# Side-chain swaps in a minibinder for tRNA-specific adenosine deaminase

The target is tRNA-specific adenosine deaminase.

Target sequence: MDKNNITETYDYHTTFIKSAMELAEHSPCIKKKVGAVLVEGGHIIATGHNGPPFGTYHCEEMALTTGCPRSIRGGCALSIHAEQNTILKALGSSLNLKGSTLYVTLSPCLPCARIIFGVGIAKVVYKDSYATYKQLAIEEGLNFLHAYGITVEKYDL

Starting binder sequence: QDPLNNMDAETLQELVELMLKLLEGGYADEPEYQVSKESLFNILDRAWDQMSEEDRERFRKIQAQ

The predicted pose of the binder on its target:
Amino acid sequence: MDKNNITETYDYHTTFIKSAMELAEHSPCIKKKVGAVLVEGGHIIATGHNGPPFGTYHCEEMALTTGCPRSIRGGCALSIHAEQNTILKALGSSLNLKGSTLYVTLSPCLPCARIIFGVGIAKVVYKDSYATYKQLAIEEGLNFLHAYGITVEKYDL
Amino acid sequence: QDPLNNMDAETLQELVELMLKLLEGGYADEPEYQVSKESLFNILDRAWDQMSEEDRERFRKIQAQ
Repeated sequence: MDKNNITETYDYHTTFIKSAMELAEHSPCIKKKVGAVLVEGGHIIATGHNGPPFGTYHCEEMALTTGCPRSIRGGCALSIHAEQNTILKALGSSLNLKGSTLYVTLSPCLPCARIIFGVGIAKVVYKDSYATYKQLAIEEGLNFLHAYGITVEKYDL
Repeated sequence: QDPLNNMDAETLQELVELMLKLLEGGYADEPEYQVSKESLFNILDRAWDQMSEEDRERFRKIQAQ
């Protein structure tokens, strides 16, 4: 056992990113599973994962029959993002999101970044790059958050 | 203070559109759905004064169901 394992300091980012990863496993999406947790005062106050909206196909059934629907930009046309579900859940419970930290398994796209800013989330910690996954040159969402004073941190497990 | 009051108009419009599309698409309170219909109604009620007349009419139709 090397010395790093013996003296390893517990990191709350590890706990919350692992929690977001566990939530991602509940996603019905067969393409990319994304999970998120919203943290305030050291406590998880809301959780979510991506998935289709109500009244749509179950992803496993659709994959076996007609295949996943595509938006004009190549993503899933039916999916609600993990960030959206998490934020809507918190808003619906009348929680104050100001100053909270969002832990998410995939960095936010630009539309989600605008919502993250709008509700007062102060920090985003992410595991994997959305731009790398989508083969984009630019992290538009992260750039938006950074430009508007929101702390962004990549956290690799 | 309600975080909806501090949100810029374009971002609030995007959230309202998302919620209205979900509800118009035959939204049901099923255990596997992450956000309850009650939660969506609560958010839309709080956003009422900031919603367009078109979006208000969409919400009224949903509430009448």

All structures and binding effects described here are computed, and none is measured.

## The central loop and its flanking helices

The first candidate, E30F/R46G, is computed to be unfavorable against the starting binder, the initial baseline. Binder Phe30 gains contact with target Gly55, but Gly46 cannot supply the arginine's hydrogen bond to the target Leu91 backbone. The binder also shifts, and neither swap can be blamed alone.

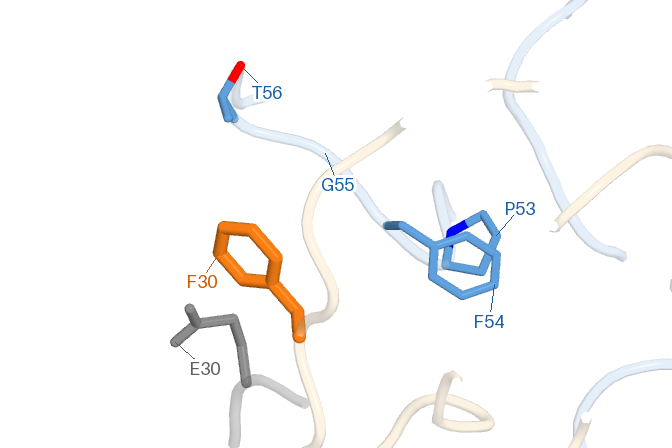
E30F near target Pro53, Phe54 and Gly55, with the old side chain gray, the new one orange and target residues blue. These views use one predicted model apiece and draw its polar contacts as dashes; only those that persist from model to model count as bonds in the text.

V35K/R46L is computed to be strongly unfavorable. Binder Val35 rests against target Asn85 and Leu88, whereas lysine finds no lasting partner, and Leu46 loses the bond to target Leu91 as the binder moves. A charged side chain may be a poor replacement beside the target's nonpolar Leu88.

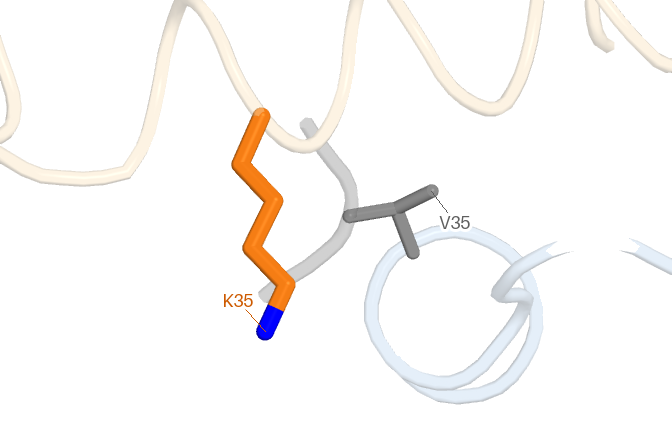
V35K, with the old binder overlaid on the new pose and no target residue near enough to draw.

For L15V/Y27E, the computed effect is unfavorable. Binder Val15 still meets target Ile115, Glu27 only grazes target Phe54, and binder Tyr33 loses its hydrogen bond to the target Gly55 backbone. These modest changes do not identify a cause.

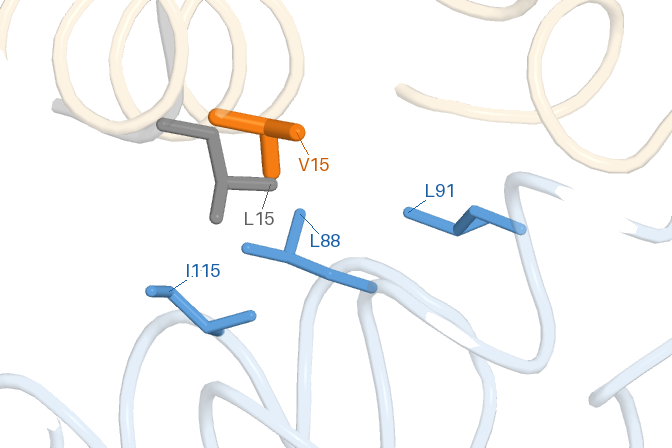
L15V beside target Leu88, Leu91 and Ile115.

Y27A is computed to be favorable and becomes the baseline. The tyrosine has no stable target contact, while alanine settles against target Phe54. Binder Tyr33 leaves target Phe54 and Gly55, and its backbone bonds to target Asn85 and Lys89. A small nonpolar residue may let the loop sit closer than tyrosine or glutamate does.

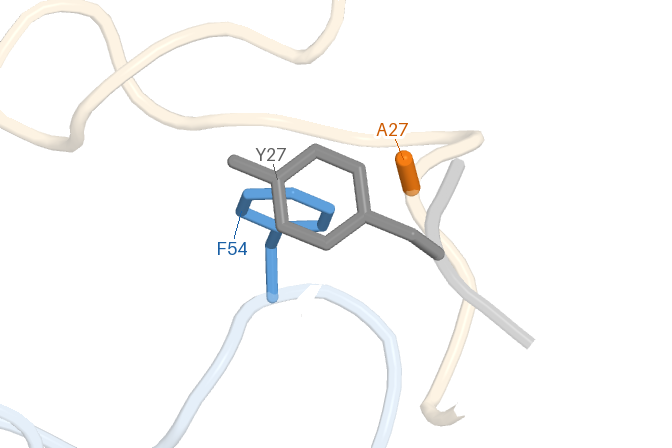
Y27A beside target Phe54.

Against this baseline, E10Q/Y33K is computed to be unfavorable. Neutral Gln10 still touches target Arg114 but gives up the binder glutamate's salt bridge. Binder Lys33 lies against target Phe54 without the tyrosine's backbone bonds to target Asn85 and Lys89. Either polar loss could matter.

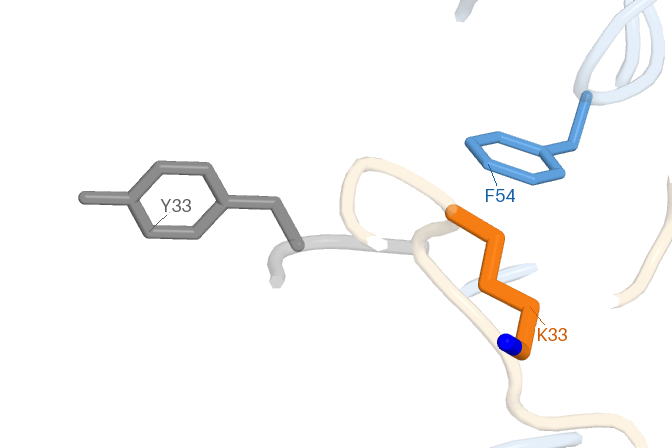
Y33K beside target Phe54, with the old binder overlaid on the new pose.

The pair S39F/R46L is computed to be strongly unfavorable. In the baseline, binder Ser39 skims target Gly92 and Arg46 bonds to target Leu91. The candidate cannot be placed reliably, so crowding by the ring and loss of the arginine bond are only possible explanations.

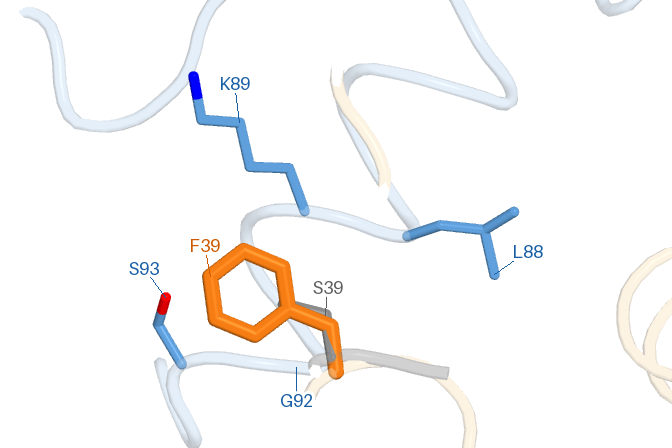
S39F near target Leu88, Lys89, Gly92 and Ser93.

G25S is computed to be unfavorable. The glycine's faint contact with target Phe54 disappears, as does the contact of binder Ala27 with that ring. Serine gains no partner and may disturb the turn out of the first helix.

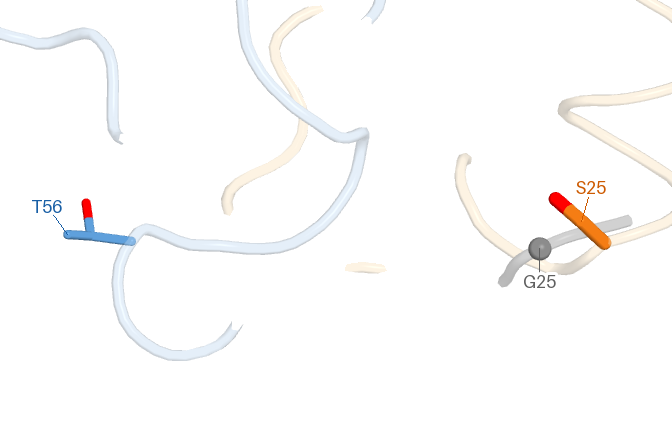
G25S near target Thr56.

The computed effect of E30D is unfavorable. Binder Glu30 lies against target Phe54, whereas aspartate only brushes target Phe54 and Gly55, and the binder Tyr33 backbone loses its bond to target Lys89. Charge is unchanged, which suggests an effect of reach or loop geometry.

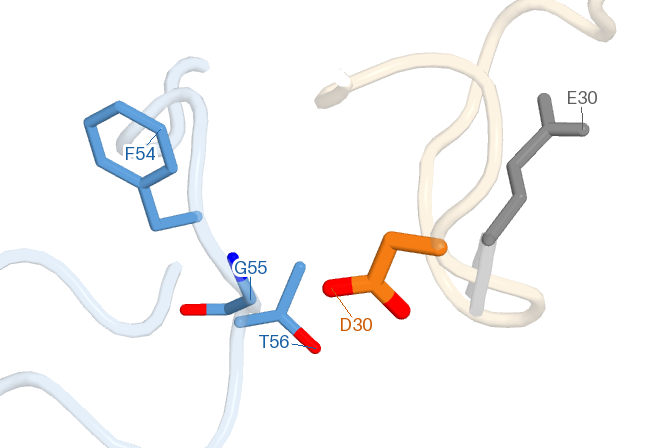
E30D near target Phe54, Gly55 and Thr56, with the old binder overlaid on the new pose.

## The target's helical surfaces and neighboring loop

T11I/E30R is computed to be favorable, and both swaps join Y27A in the baseline. Binder Thr11 scarcely reaches target Arg114 and Ile115, while isoleucine fits against target Arg114, Phe117 and Gly118. Binder Arg30 loses the glutamate's contact with target Phe54 and gains no steady replacement. Added nonpolar packing at position 11 is the likelier explanation, although the swaps are not tested separately.

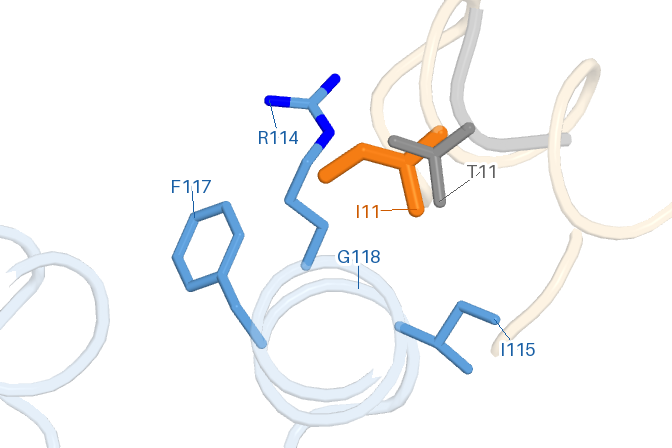
T11I among target Arg114, Ile115, Phe117 and Gly118.

L40W is computed to be strongly unfavorable. Binder Leu40 sits against target Leu88, and with tryptophan no dependable arrangement of the complex emerges. The much larger side chain may upset how the binder seats on this helix.

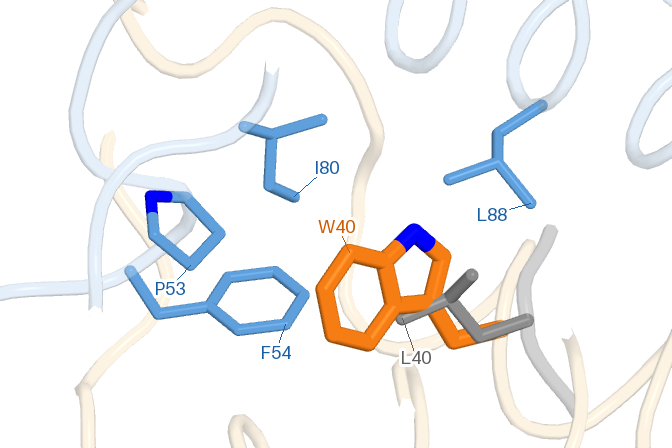
L40W near target Pro53, Phe54, Ile80 and Leu88.

For G25I/Y33S, the computed result is strongly unfavorable. The binder moves, position 25 trades a slight contact with target Phe54 for one with target Leu78, and position 33 loses its light touch on target Asn85. Such weak contacts explain little, though replacing glycine with a branched residue could strain the backbone.

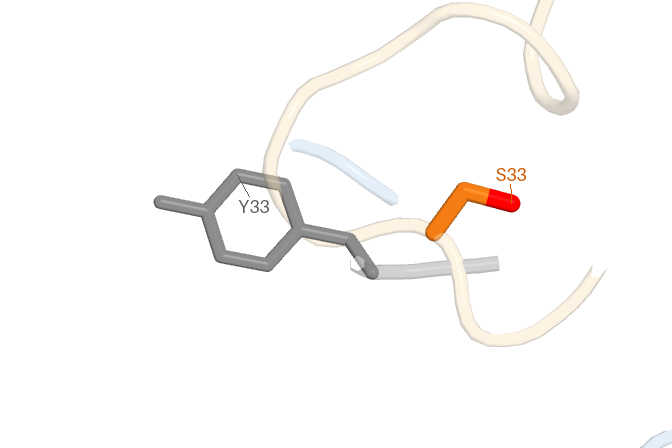
Y33S, with the old binder overlaid on the new pose and no target residue near enough to draw.

Q34S/L40W is computed to be strongly unfavorable. Binder Ser34 keeps only a marginal contact with target Lys89, while Trp40 reaches target Phe54, Ile80 and Leu88. Binder Ala27, Val35 and Ser39 lose their respective contacts with target Pro53, Leu88 and Gly92, consistent with a bulky ring gaining surface at its neighbors' expense.

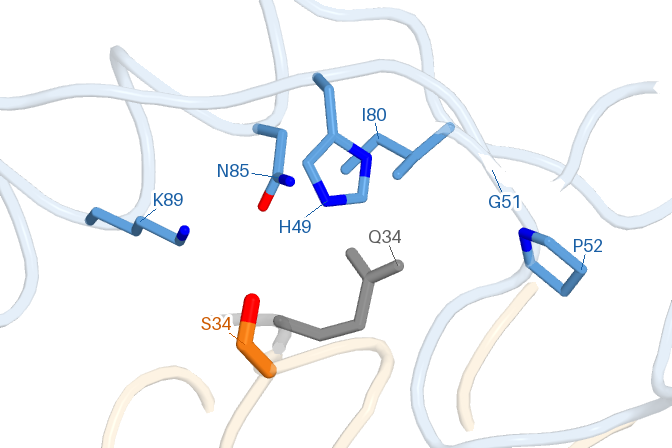
Q34S near target His49, Asn85 and Lys89.

The candidate I11T/K21E is computed to be strongly unfavorable. Binder Thr11 meets target Arg114 and Ile115 but no longer covers Phe117 or Gly118. Binder position 21, previously free of the target, just grazes target Phe54. The lost packing is a plausible cause, though the charge reversal may contribute.

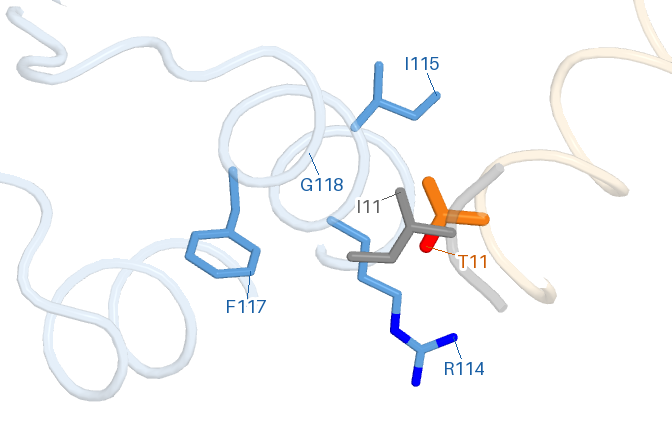
I11T among target Arg114, Ile115, Phe117 and Gly118.

With I11T/Q34E, the computed effect is strongly unfavorable. Of the isoleucine's partners, binder Thr11 retains only target Gly118, which binder Met7 now leaves. Binder Glu34 skirts the target loop around Pro52 and approaches target Lys89 without forming a salt bridge, so its charge has no evident benefit.

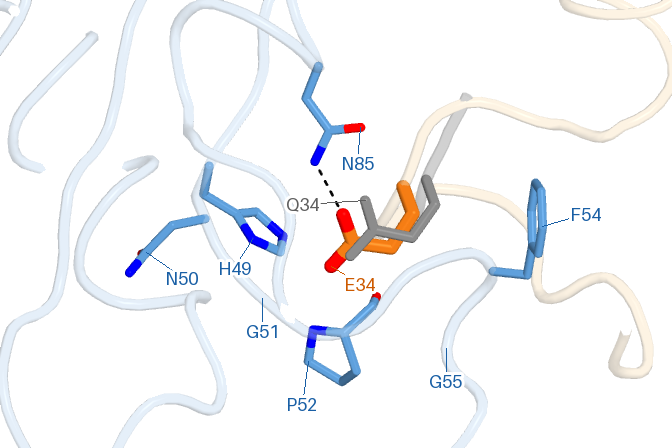
Q34E near target His49, Gly51, Pro52, Phe54 and Asn85.

M7T/I11N is computed to be strongly unfavorable. Binder Thr7 keeps target Gly118 but loses Val119, and binder Asn11 keeps only target Phe117. The salt bridge from binder Glu14 to target Arg114 also breaks. Short polar residues appear ill suited to this largely nonpolar patch.

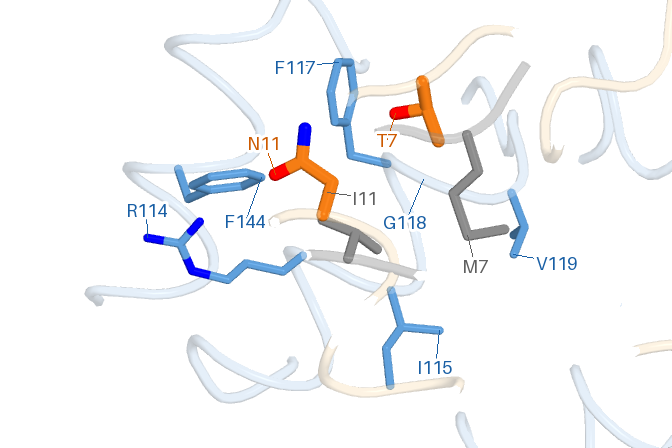
M7T/I11N near target Arg114, Phe117, Gly118 and Val119.

The combination I11V/L40I is computed to be strongly unfavorable. Binder Val11, one carbon smaller, holds target Arg114 but loses Phe117 and Gly118. Binder Ile40 keeps target Leu88 and adds Phe54. The pattern suggests that position 11 needs reach as well as nonpolar character, although every replacement of Ile11 comes with a second swap.

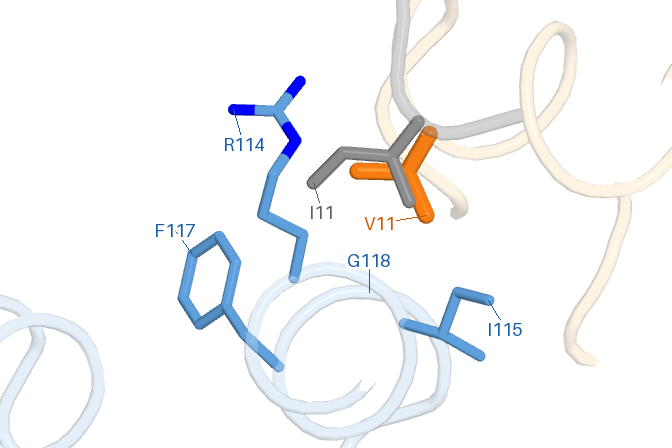
I11V among target Arg114, Ile115, Phe117 and Gly118.

## The binder's loops and the end of its first helix

G25F/Q34M is computed to be about neutral, and the baseline stays. Binder Phe25 makes fuller contact with target Phe54, while Met34 lies against target His49 and Lys89 and bonds to the latter through its backbone. Contacts lost at binder Ala27, Val35 and Ser39 may offset these gains. A large residue is therefore tolerated at position 25 in this pairing.

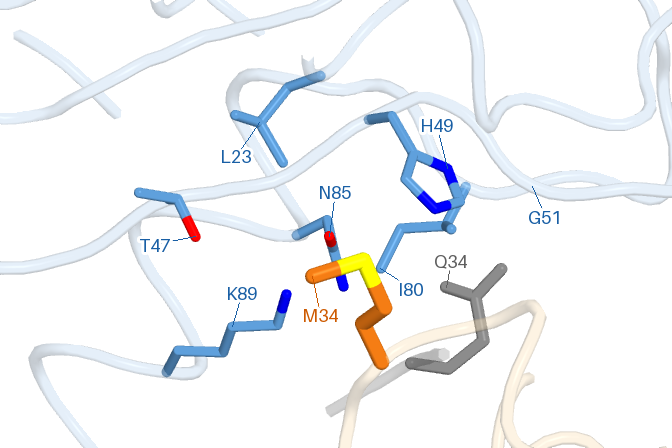
Q34M near target His49, Ile80, Asn85 and Lys89.

M7Y is computed to be strongly unfavorable. The tyrosine keeps the methionine's contact with target Val119 but exchanges Gly118 for Leu91, and binder Ile11 loses target Arg114 and Phe117. The rigid ring may displace nearby packing that flexible methionine accommodates.

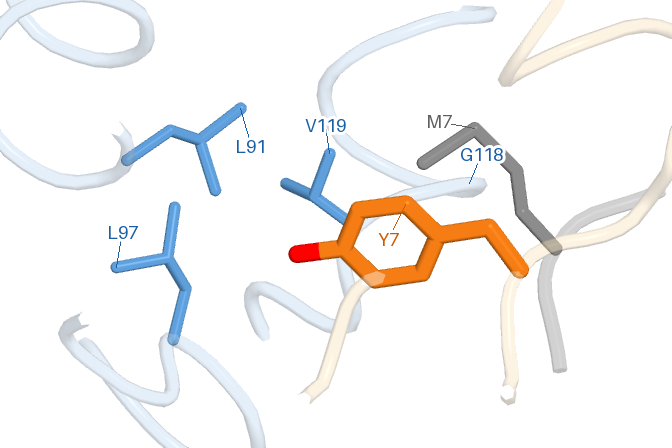
M7Y near target Leu91, Leu97, Gly118 and Val119.

L22I/Y33F is computed to be favorable and becomes the baseline. Binder Ile22 keeps the leucine's contact with target Ile80 and adds Phe54. Binder Phe33 also rests on target Ile80, whereas tyrosine only skims target Asn85. New hydrogen bonds join the binder Gly25 backbone to the target Gly55 backbone, and binder Arg30 to the target Pro53 backbone. Together, the swaps may form a nonpolar cluster that draws the loops closer.

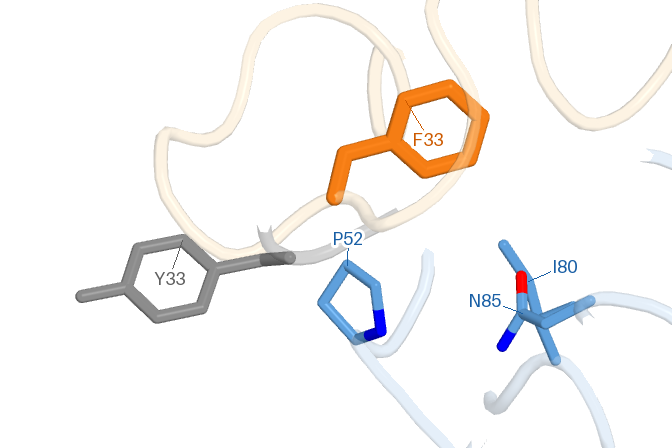
Y33F near target Pro52, Ile80 and Asn85.

## The interface as a whole

The best design overall carries T11I/L22I/Y27A/E30R/Y33F. It is computed to be strongly favorable relative to the start, with a confidently predicted interface.

Final binder sequence: QDPLNNMDAEILQELVELMLKILEGGAADRPEFQVSKESLFNILDRAWDQMSEEDRERFRKIQAQ

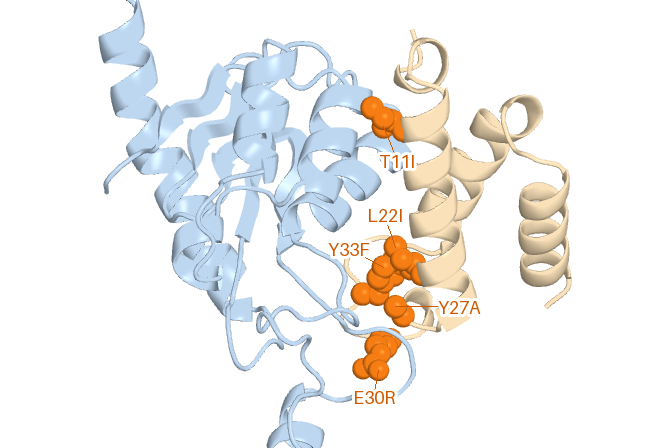
The final complex, with the target pale blue, the binder pale orange and side chains that differ from the start as orange spheres.

Along the target helix from Arg114 to Val119, the predictions favor aliphatic coverage by binder Met7, Ile11 and Leu15, with acidic Glu10 and Glu14 pairing with target Arg114. On the target helix from Gln84 to Gly92, they favor a nonpolar face made of binder Leu18, Met19, Val35, Leu40 and Ile43, with small Ser39 beside it and Arg46 bonding to the target Leu91 backbone. Several of these positions are never varied, so their support comes from modelled contacts alone.

Around target Phe54 and Ile80, the favored binder combines small Ala27 with nonpolar Ile22 and Phe33. The backbone of the target loop offers hydrogen bonds, which the binder takes up through Arg30, Gln34 and the Gly25 backbone.

The predictions most directly disfavor tyrosine at binder position 7, tryptophan at 40, serine at 25 and aspartate at 30. Paired swaps also argue against shrinking Ile11 or making it polar, placing a charge at 35, or removing Arg46. Overall, they favor swaps that add contact while leaving the existing packing on both target helices intact.